# Nanobody mutations against a Massilia cadherin-like domain protein

The target was a dystroglycan-type cadherin-like domain-containing protein from Massilia: MSLGTFTKQPIEKLDYDVLYDDWLTPGDGLGVVKVTIDKPGLTSPRQNVSSSALKVWIAGGTDGVTYKVTVTAETDDGRIKQDEFKIKVKEY

The binder began as this 116-residue nanobody: EVQLVESGGGLVQPGRSLTLSCAASGFTFSFDPMGWYRQAPGKQRELVAAIYDDDTDYADSVKGRFTISRDNAKNSIYLQMNSLRPEDTALYYCAAYSRLLGRSYWGQGTQVTVSS

Modelled complex:
């Protein structure tokens, strides 16, 4: 599922939230989360995982490049959901 | 230690071809994102071509002239550069993103100069 396209400057280090409240069933919670990026240069230096939300920190990137960030979450009950968002890196 | 080593740069006449190679060591990048970036004097670094699994992406300025390819057995990527122009003159960098480690790695670069 695409979560949208966001813009950042190369020097910025920003956090992006992925919310799972509407998808999770009662008594289930987030377990293992994996973040992947489709091109070199952009990084995710930190992820904060709670029972129902993921905070993805995004840093770097090359001016003019659009990156696809894919988040794969596995719940404690073994459900798996994959979401993506795009980061357009632009120097202003 | 992870290393990316570019080779194949040089001085060529306009309209000629070059092939760049990048060999990775210290980590296996099978199916990980890799790519070629370039930086000309006084300009910002720009993406030239990227490969991730079977998907490729190219800068508009090189589409139809440049082709990125990957040989997972050699842990290497290549850039075939055809119909070279003076504006392709730049230092060409190999880059890789490790999905396992969540980090990007960069080579030292190989110079391509296109001049009469």
């Amino acid at each position: 599922m695409s979560l949208g396209t966001f813009t950042k400057q190369p020097i910025e280090k920003l956090d992006y939230d992925v919310l799972y409240d509407d998808w999770l069933t009662p008594g289930d919670g987030l377990g293992v989360v994996k973040v992947t990026i489709d091109k070199p240069g952009l990084t995710s230096p930190r992820q904060n995982v709670s029972s129902s939300a993921l905070k993805v920190w995004i840093a770097g990137g090359t001016d003019g490049v659009t990156y696809k960030v894919t988040v794969t979450a596995e719940t404690d009950d073994g459900r798996i959901k994959q979401d993506e968002f795009k980061i357009k890196v632009k120097e202003y | 230690e992870v290393q990316l080593v570019e080779s194949g740069g040089g001085l060529v006449q306009p309209g000629r071809s070059l092939t760049l190679s990048c060999a990775a060591s210290g980590f296996t990048f099978s199916f990980d994102p890799m790519g070629w970036y370039r930086q000309a004097p006084g300009k910002q670094r720009e993406l030239v071509a990227a490969i991730y699994d079977d998907d490729t992406d190219y800068a508009d300025s090189v589409k139809g002239r440049f082709t990125i390819s990957r040989d997972n057995a050699k842990n290497s990527i290549y850039l075939q550069m055809n119909s070279l122009r003076p504006e392709d003159t730049a230092l060409y960098y190999c880059a890789a993103y490790s999905r396992l480690l969540g980090r990007s790695y960069w080579g030292q670069g190989t110079q391509v100069t296109v001049s009469s």

The site centred on the target's Asp38–Pro45 loop and neighbouring strands, which met all three nanobody complementarity-determining regions (CDRs) and framework residues Tyr37 and Leu47. Numbering is sequential along each chain, and residues belong to the binder unless assigned to the target. All structures and binding effects were computed, not measured.

## 1. Y52D+S104D

Tyr52 in CDR2 lay against target Asp38, and Ser104 in CDR3 hydrogen-bonded to the backbone of target Gly41. Predicted binding improved after Y52D+S104D, and this variant became the reference. Asp104 kept the bond, while Asp52 only grazed target Asp38, so the contacts did not explain the gain.

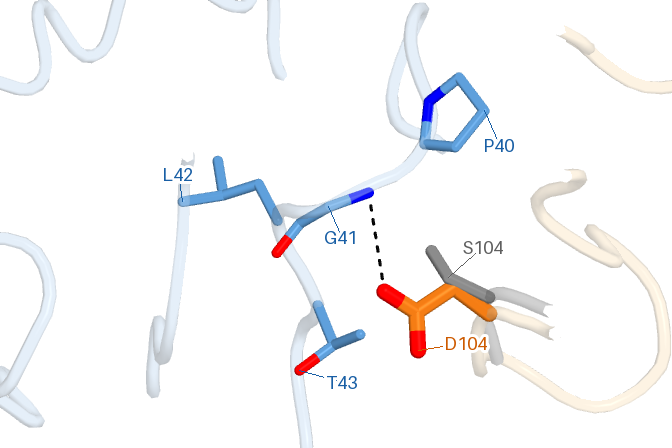
S104D beside target Pro40–Thr43, with the old side chain gray, the new one orange and target residues blue. Each close-up shows one of several predicted models, with close polar atoms joined by dashes; some don't hold up in repeat predictions, and the text doesn't count them.

## 2. A50Y+A96Y+D104H

Ala50 rested on target Lys39, Ala96 brushed target Pro40, and Asp104 bonded to target Gly41. The variant's modelled hold was much weaker. No reliable pose emerged; two tyrosines may have been too bulky for the alanine sites.

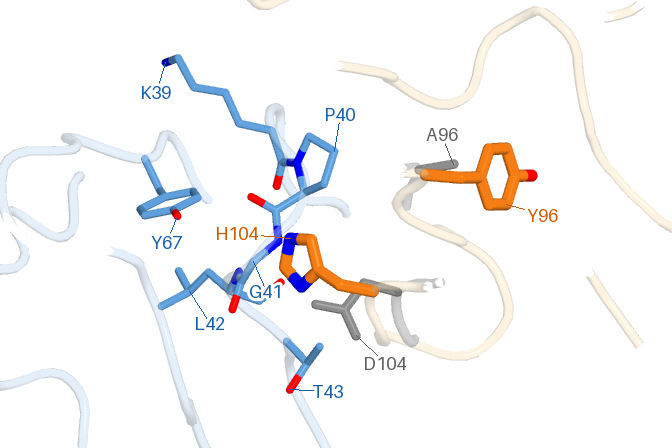
D104H and A96Y overlaid on the reference pose, near target Lys39–Thr43 and Tyr67.

## 3. F31D+R99S

Phe31 in CDR1 had no steady target contact, and Arg99 in CDR3 leaned on target Thr36. This variant was predicted to bind far better and became the reference.

Ser99 only skimmed target Lys34–Thr36, and Asp104 lost its backbone bond. However, Pro33 gained contact with target Pro40, Tyr37 hydrogen-bonded to target Tyr67, and Tyr97 to the backbone of target Ser44. Removing the long arginine may have let the interface settle, although neither mutation was tested alone.

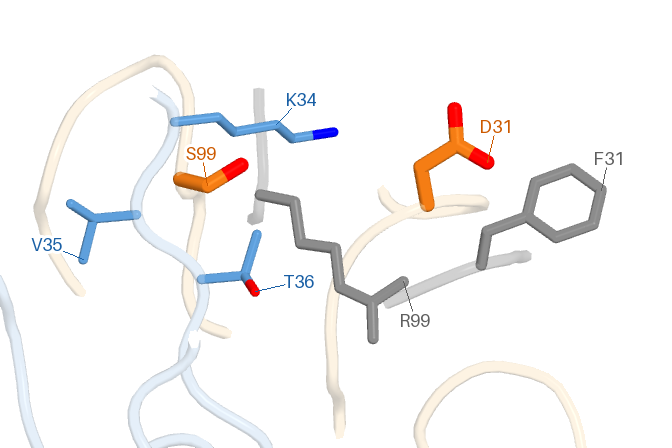
R99S and F31D, shown with target Lys34–Thr36.

## 4. A96V+R103N

In CDR3, Ala96 and Arg103 lightly touched target Pro40 and Thr43, respectively. Computed binding fell after these mutations. Both light contacts persisted and Asp104 regained its bond to target Gly41, but Pro33 lost target Pro40 and Tyr97 its backbone bond. Those losses may have outweighed the gains.

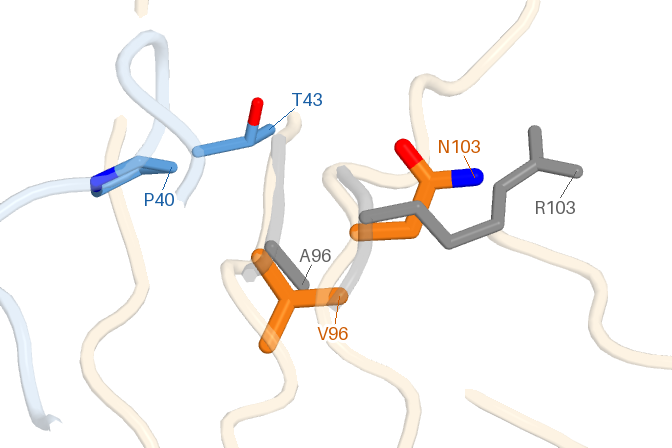
A96V and R103N with target Pro40 and Thr43.

## 5. S99E+D104S

Ser99 skimmed target Lys34–Thr36, and Asp104 rested on target Thr43. The variant's predicted hold was much weaker. Glu99 formed a salt bridge with target Lys34 and Ser104 bonded to target Gly41, but Pro33 and Tyr97 lost the same contacts as in trial 4. A long residue at 99 may have hindered seating, whatever its charge.

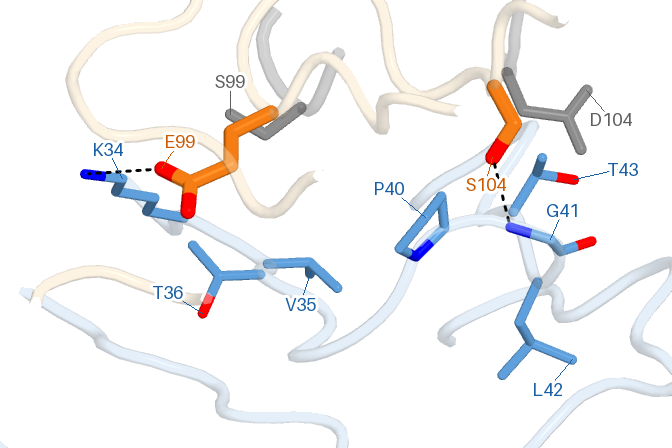
D104S and S99E with target Lys34–Thr36 and Pro40–Thr43.

## 6. Y97W+D104L

Tyr97 in CDR3 contacted target Ile37, Pro40 and Thr43 and bonded to target Ser44; Asp104 met target Thr43. The variant was expected to bind far worse. Its placement was uncertain, but tryptophan, larger and lacking tyrosine's hydroxyl, plausibly fitted this loop poorly.

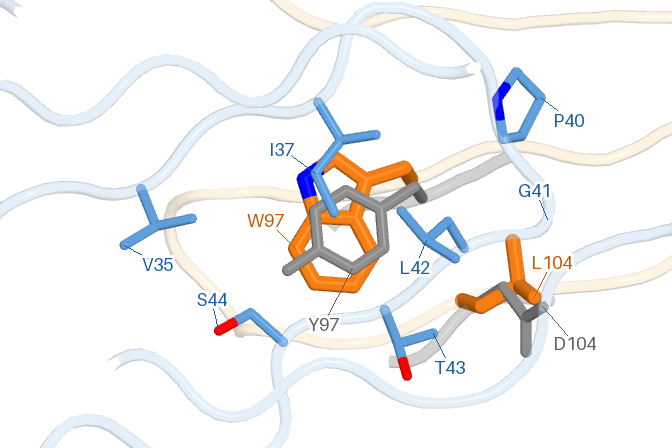
Y97W and D104L with target Val35, Ile37 and Pro40–Ser44.

## 7. D52Y+D53G+D104L

Asp52 lay against target Asp38, Asp53 had no steady partner, and Asp104 met target Thr43. Predicted binding improved, making this variant the reference.

The restored Tyr52 contacted target Asp38 and hydrogen-bonded to target Thr36, while Leu104 covered target Pro40 and Gly41. Relief of repulsion between aspartates and nonpolar packing against proline may both have helped. The presence of D104L here also pointed to Y97W as the likelier problem in trial 6.

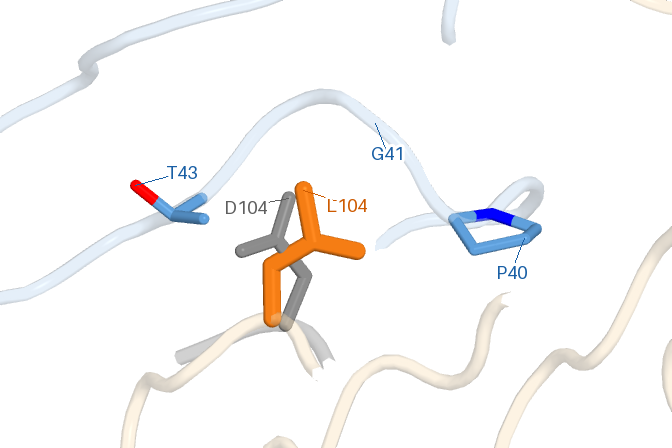
D104L with target Pro40, Gly41 and Thr43.

## 8. Y52E+L104I

Tyr52 engaged target Thr36 and Asp38, and Leu104 covered target Pro40 and Gly41. The variant's modelled hold was weaker. Ile104 kept leucine's contacts and added target Thr43. Glu52 lost the hydrogen bond and put negative charge beside target Asp38, which seemed the likelier cost.

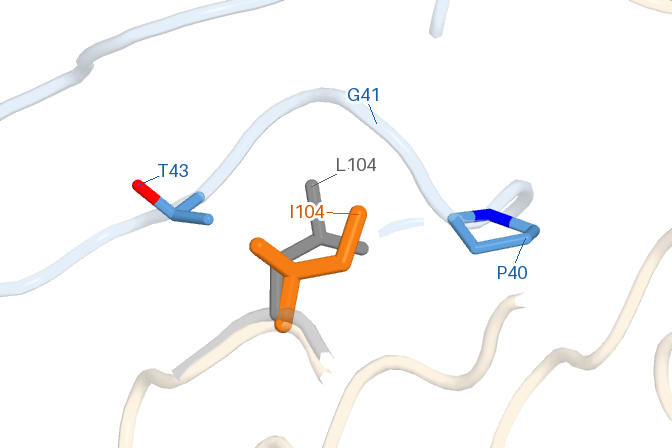
L104I with target Pro40, Gly41 and Thr43.

## 9. Y52H+L104W

These mutations replaced the same residues, beside target Asp38 and Pro40, respectively. The variant was predicted to bind far worse. Without a dependable pose, crowding of the target loop by tryptophan remained only a possibility.

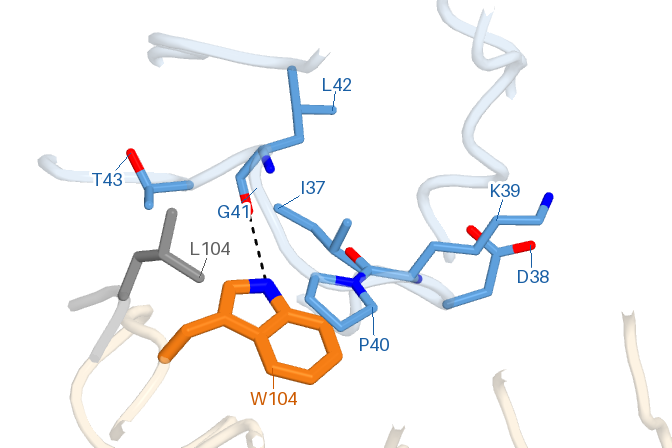
L104W with target Ile37–Thr43.

## 10. P33D+L104S

Pro33 in CDR1 nestled against target Asp38–Pro40, and Leu104 also met target Pro40. Computed binding dropped sharply, and the binder could not be placed reliably. Both mutations removed nonpolar surface, and Asp33 may have repelled target Asp38.

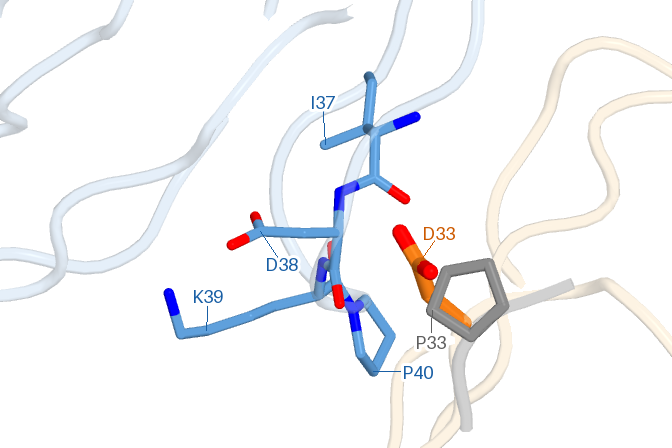
P33D overlaid on the reference pose, near target Ile37–Pro40.

## 11. M34V+G102V

Met34 in CDR1 grazed target Pro40, and Gly102 in CDR3 skirted target Thr43–Pro45. The variant's predicted hold was much weaker. Val102 gained packing against target Pro45, but Pro33 lost target Pro40. Either branched side chain may have distorted its binder loop.

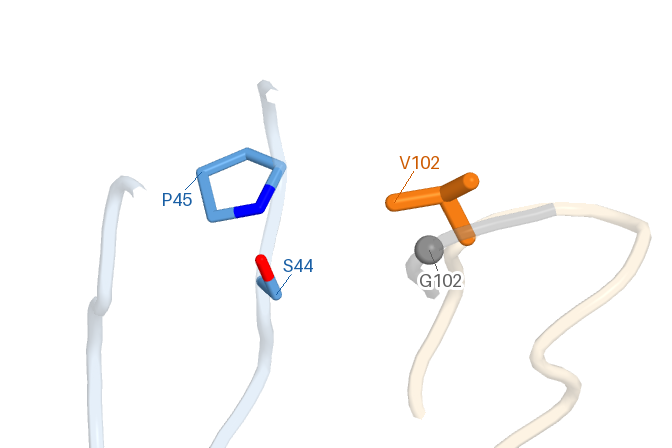
G102V with target Ser44 and Pro45.

## 12. Y52N+D57R+A95L

Tyr52 bonded to target Thr36, Asp57 in CDR2 formed a salt bridge with target Lys39, and Ala95 in CDR3 abutted target Pro40. The variant was expected to bind far worse and gave no trustworthy pose. Arg57 probably repelled the lysine, though the other mutations may have contributed.

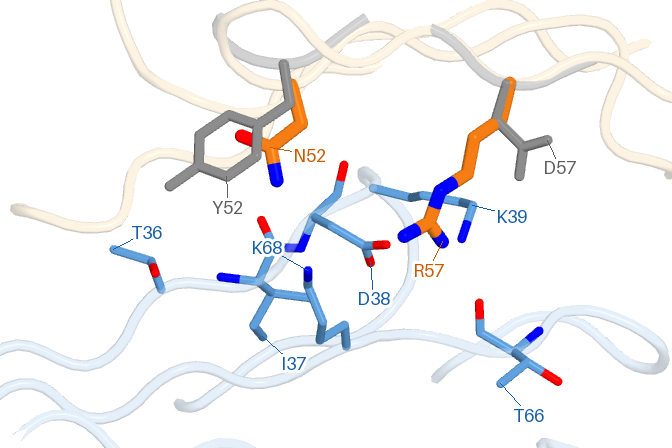
D57R and Y52N overlaid on the reference pose, near target Thr36–Lys39, Thr66 and Lys68.

## 13. Y52F+L104E

Tyr52 hydrogen-bonded to target Thr36, and Leu104 covered target Pro40 and Gly41. Predicted binding was reduced. Phe52 touched target Thr36 and Asp38 without the bond, and Glu104 met target Thr43 instead of the proline. Losing either the hydroxyl or the leucine packing could explain the decline.

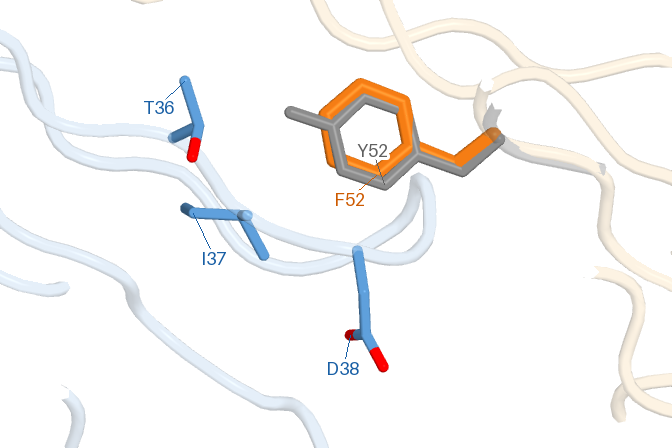
Y52F with target Thr36–Asp38.

## 14. P33V+L104E

Pro33 and Leu104 both contacted target Pro40. The variant's computed hold was much weaker. Val33 kept proline's partners, but Glu104 again shifted to target Thr43, and Tyr97 lost target Pro40. The larger drop than in trial 13, which shared L104E, suggested that the rigid Pro33 ring mattered.

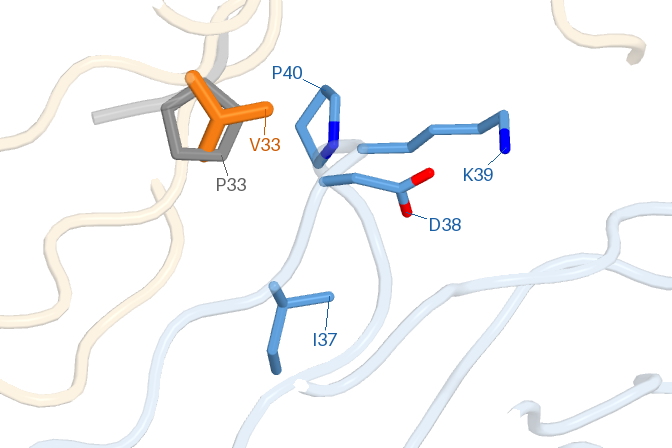
P33V with target Ile37–Pro40.

## 15. M34Y+G102Y

Met34 and Gly102 made only glancing contact with target Pro40 and Thr43–Pro45, respectively. The variant was predicted to bind worse. Tyr102 reached target Gln47 and bonded to the backbone of target Val35, but Tyr97 lost its bond to target Ser44, perhaps because the added bulk shifted CDR3.

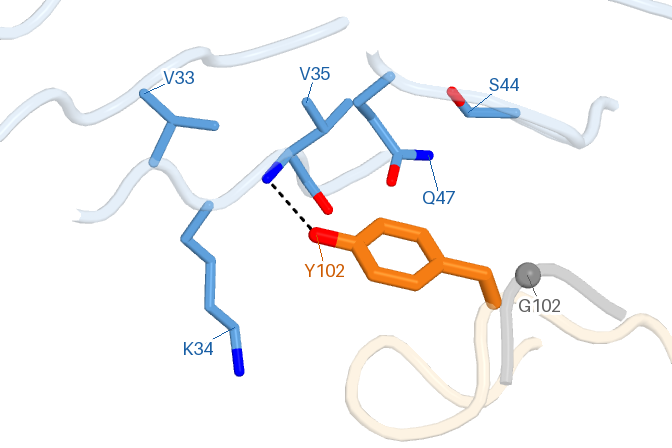
G102Y with target Val33–Val35, Ser44 and Gln47.

## 16. D57Q+S99V

Asp57 paired with target Lys39, and Ser99 skimmed target Lys34–Thr36. Modelled binding fell steeply, leaving no reliable pose. Neutral glutamine could not keep the salt bridge, and valine may have crowded the target strand.

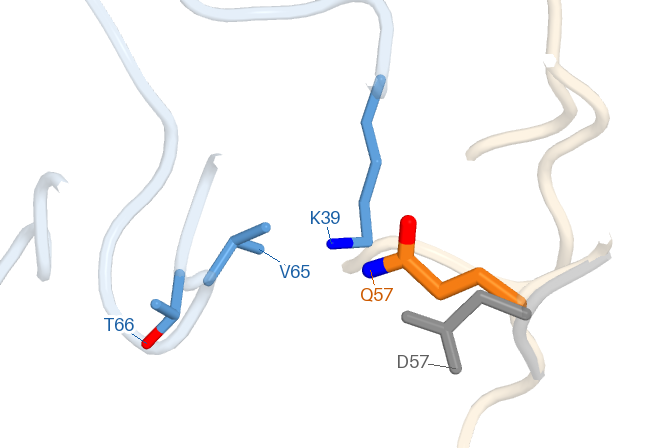
D57Q overlaid on the reference pose, near target Lys39, Val65 and Thr66.

## 17. D54G+L104S

Asp54 in CDR2 lacked steady contacts, while Leu104 covered target Pro40 and Gly41. The variant's predicted hold was weaker. Ser104 bonded to the backbone of target Gly41 but left the proline, possibly a poor exchange, though Gly54 could also have loosened CDR2.

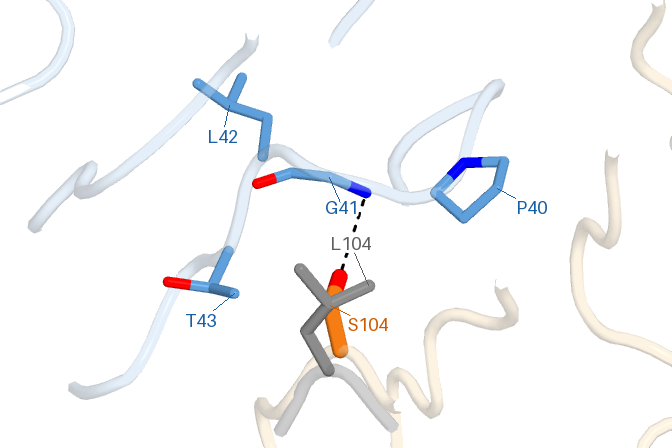
L104S with target Pro40–Thr43.

## 18. A95K+S99I

Ala95 abutted target Pro40, and Ser99 lay near target Lys34–Thr36. The variant was expected to bind far worse, and its pose was unresolved. A long, charged lysine probably suited the space beside the proline poorly, and isoleucine may have added crowding.

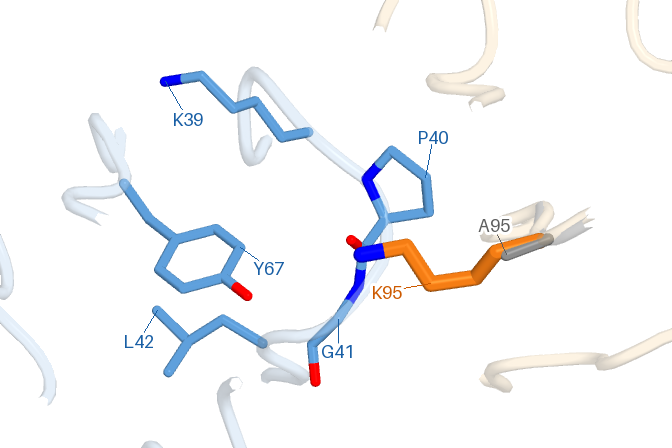
A95K overlaid on the reference pose, near target Lys39–Leu42 and Tyr67.

## Final design and target preferences

The best design came from trial 7 and was predicted to bind far better than the start. It carried F31D+D53G+R99S+S104L: EVQLVESGGGLVQPGRSLTLSCAASGFTFSDDPMGWYRQAPGKQRELVAAIYGDDTDYADSVKGRFTISRDNAKNSIYLQMNSLRPEDTALYYCAAYSSLLGRLYWGQGTQVTVSS

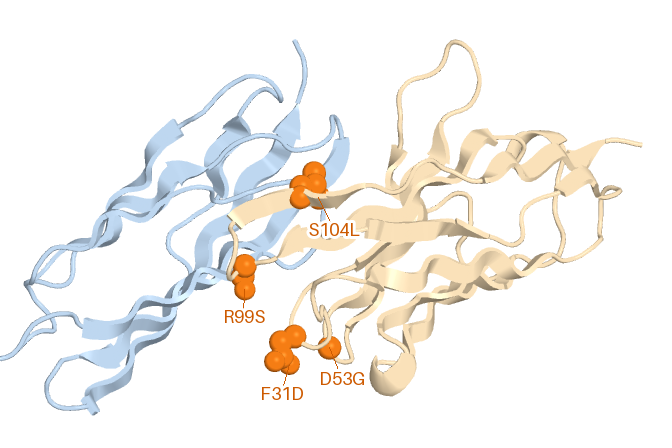
The final complex, with the target pale blue, the binder pale orange and side chains differing from the start as orange spheres.

The predictions favored surrounding target Pro40 with rigid Pro33, small Ala95, aliphatic Leu104 and two hydrogen-bonding aromatics, Tyr37 and Tyr97. Target Lys39 was best served by acidic Asp57, with Leu47 and Ala50 packed alongside. Near target Thr36, they favored tyrosine at 52 and small serine at 99. Because mutations came in groups, these individual preferences remain inferences.

The predictions argued against bulk at 50, 95, 96, 99 and 102, acidic side chains facing target Asp38, and loss of the negative charge at 57. New contacts at the rim did not compensate when Pro33 lost its packing or Tyr97 its backbone bond.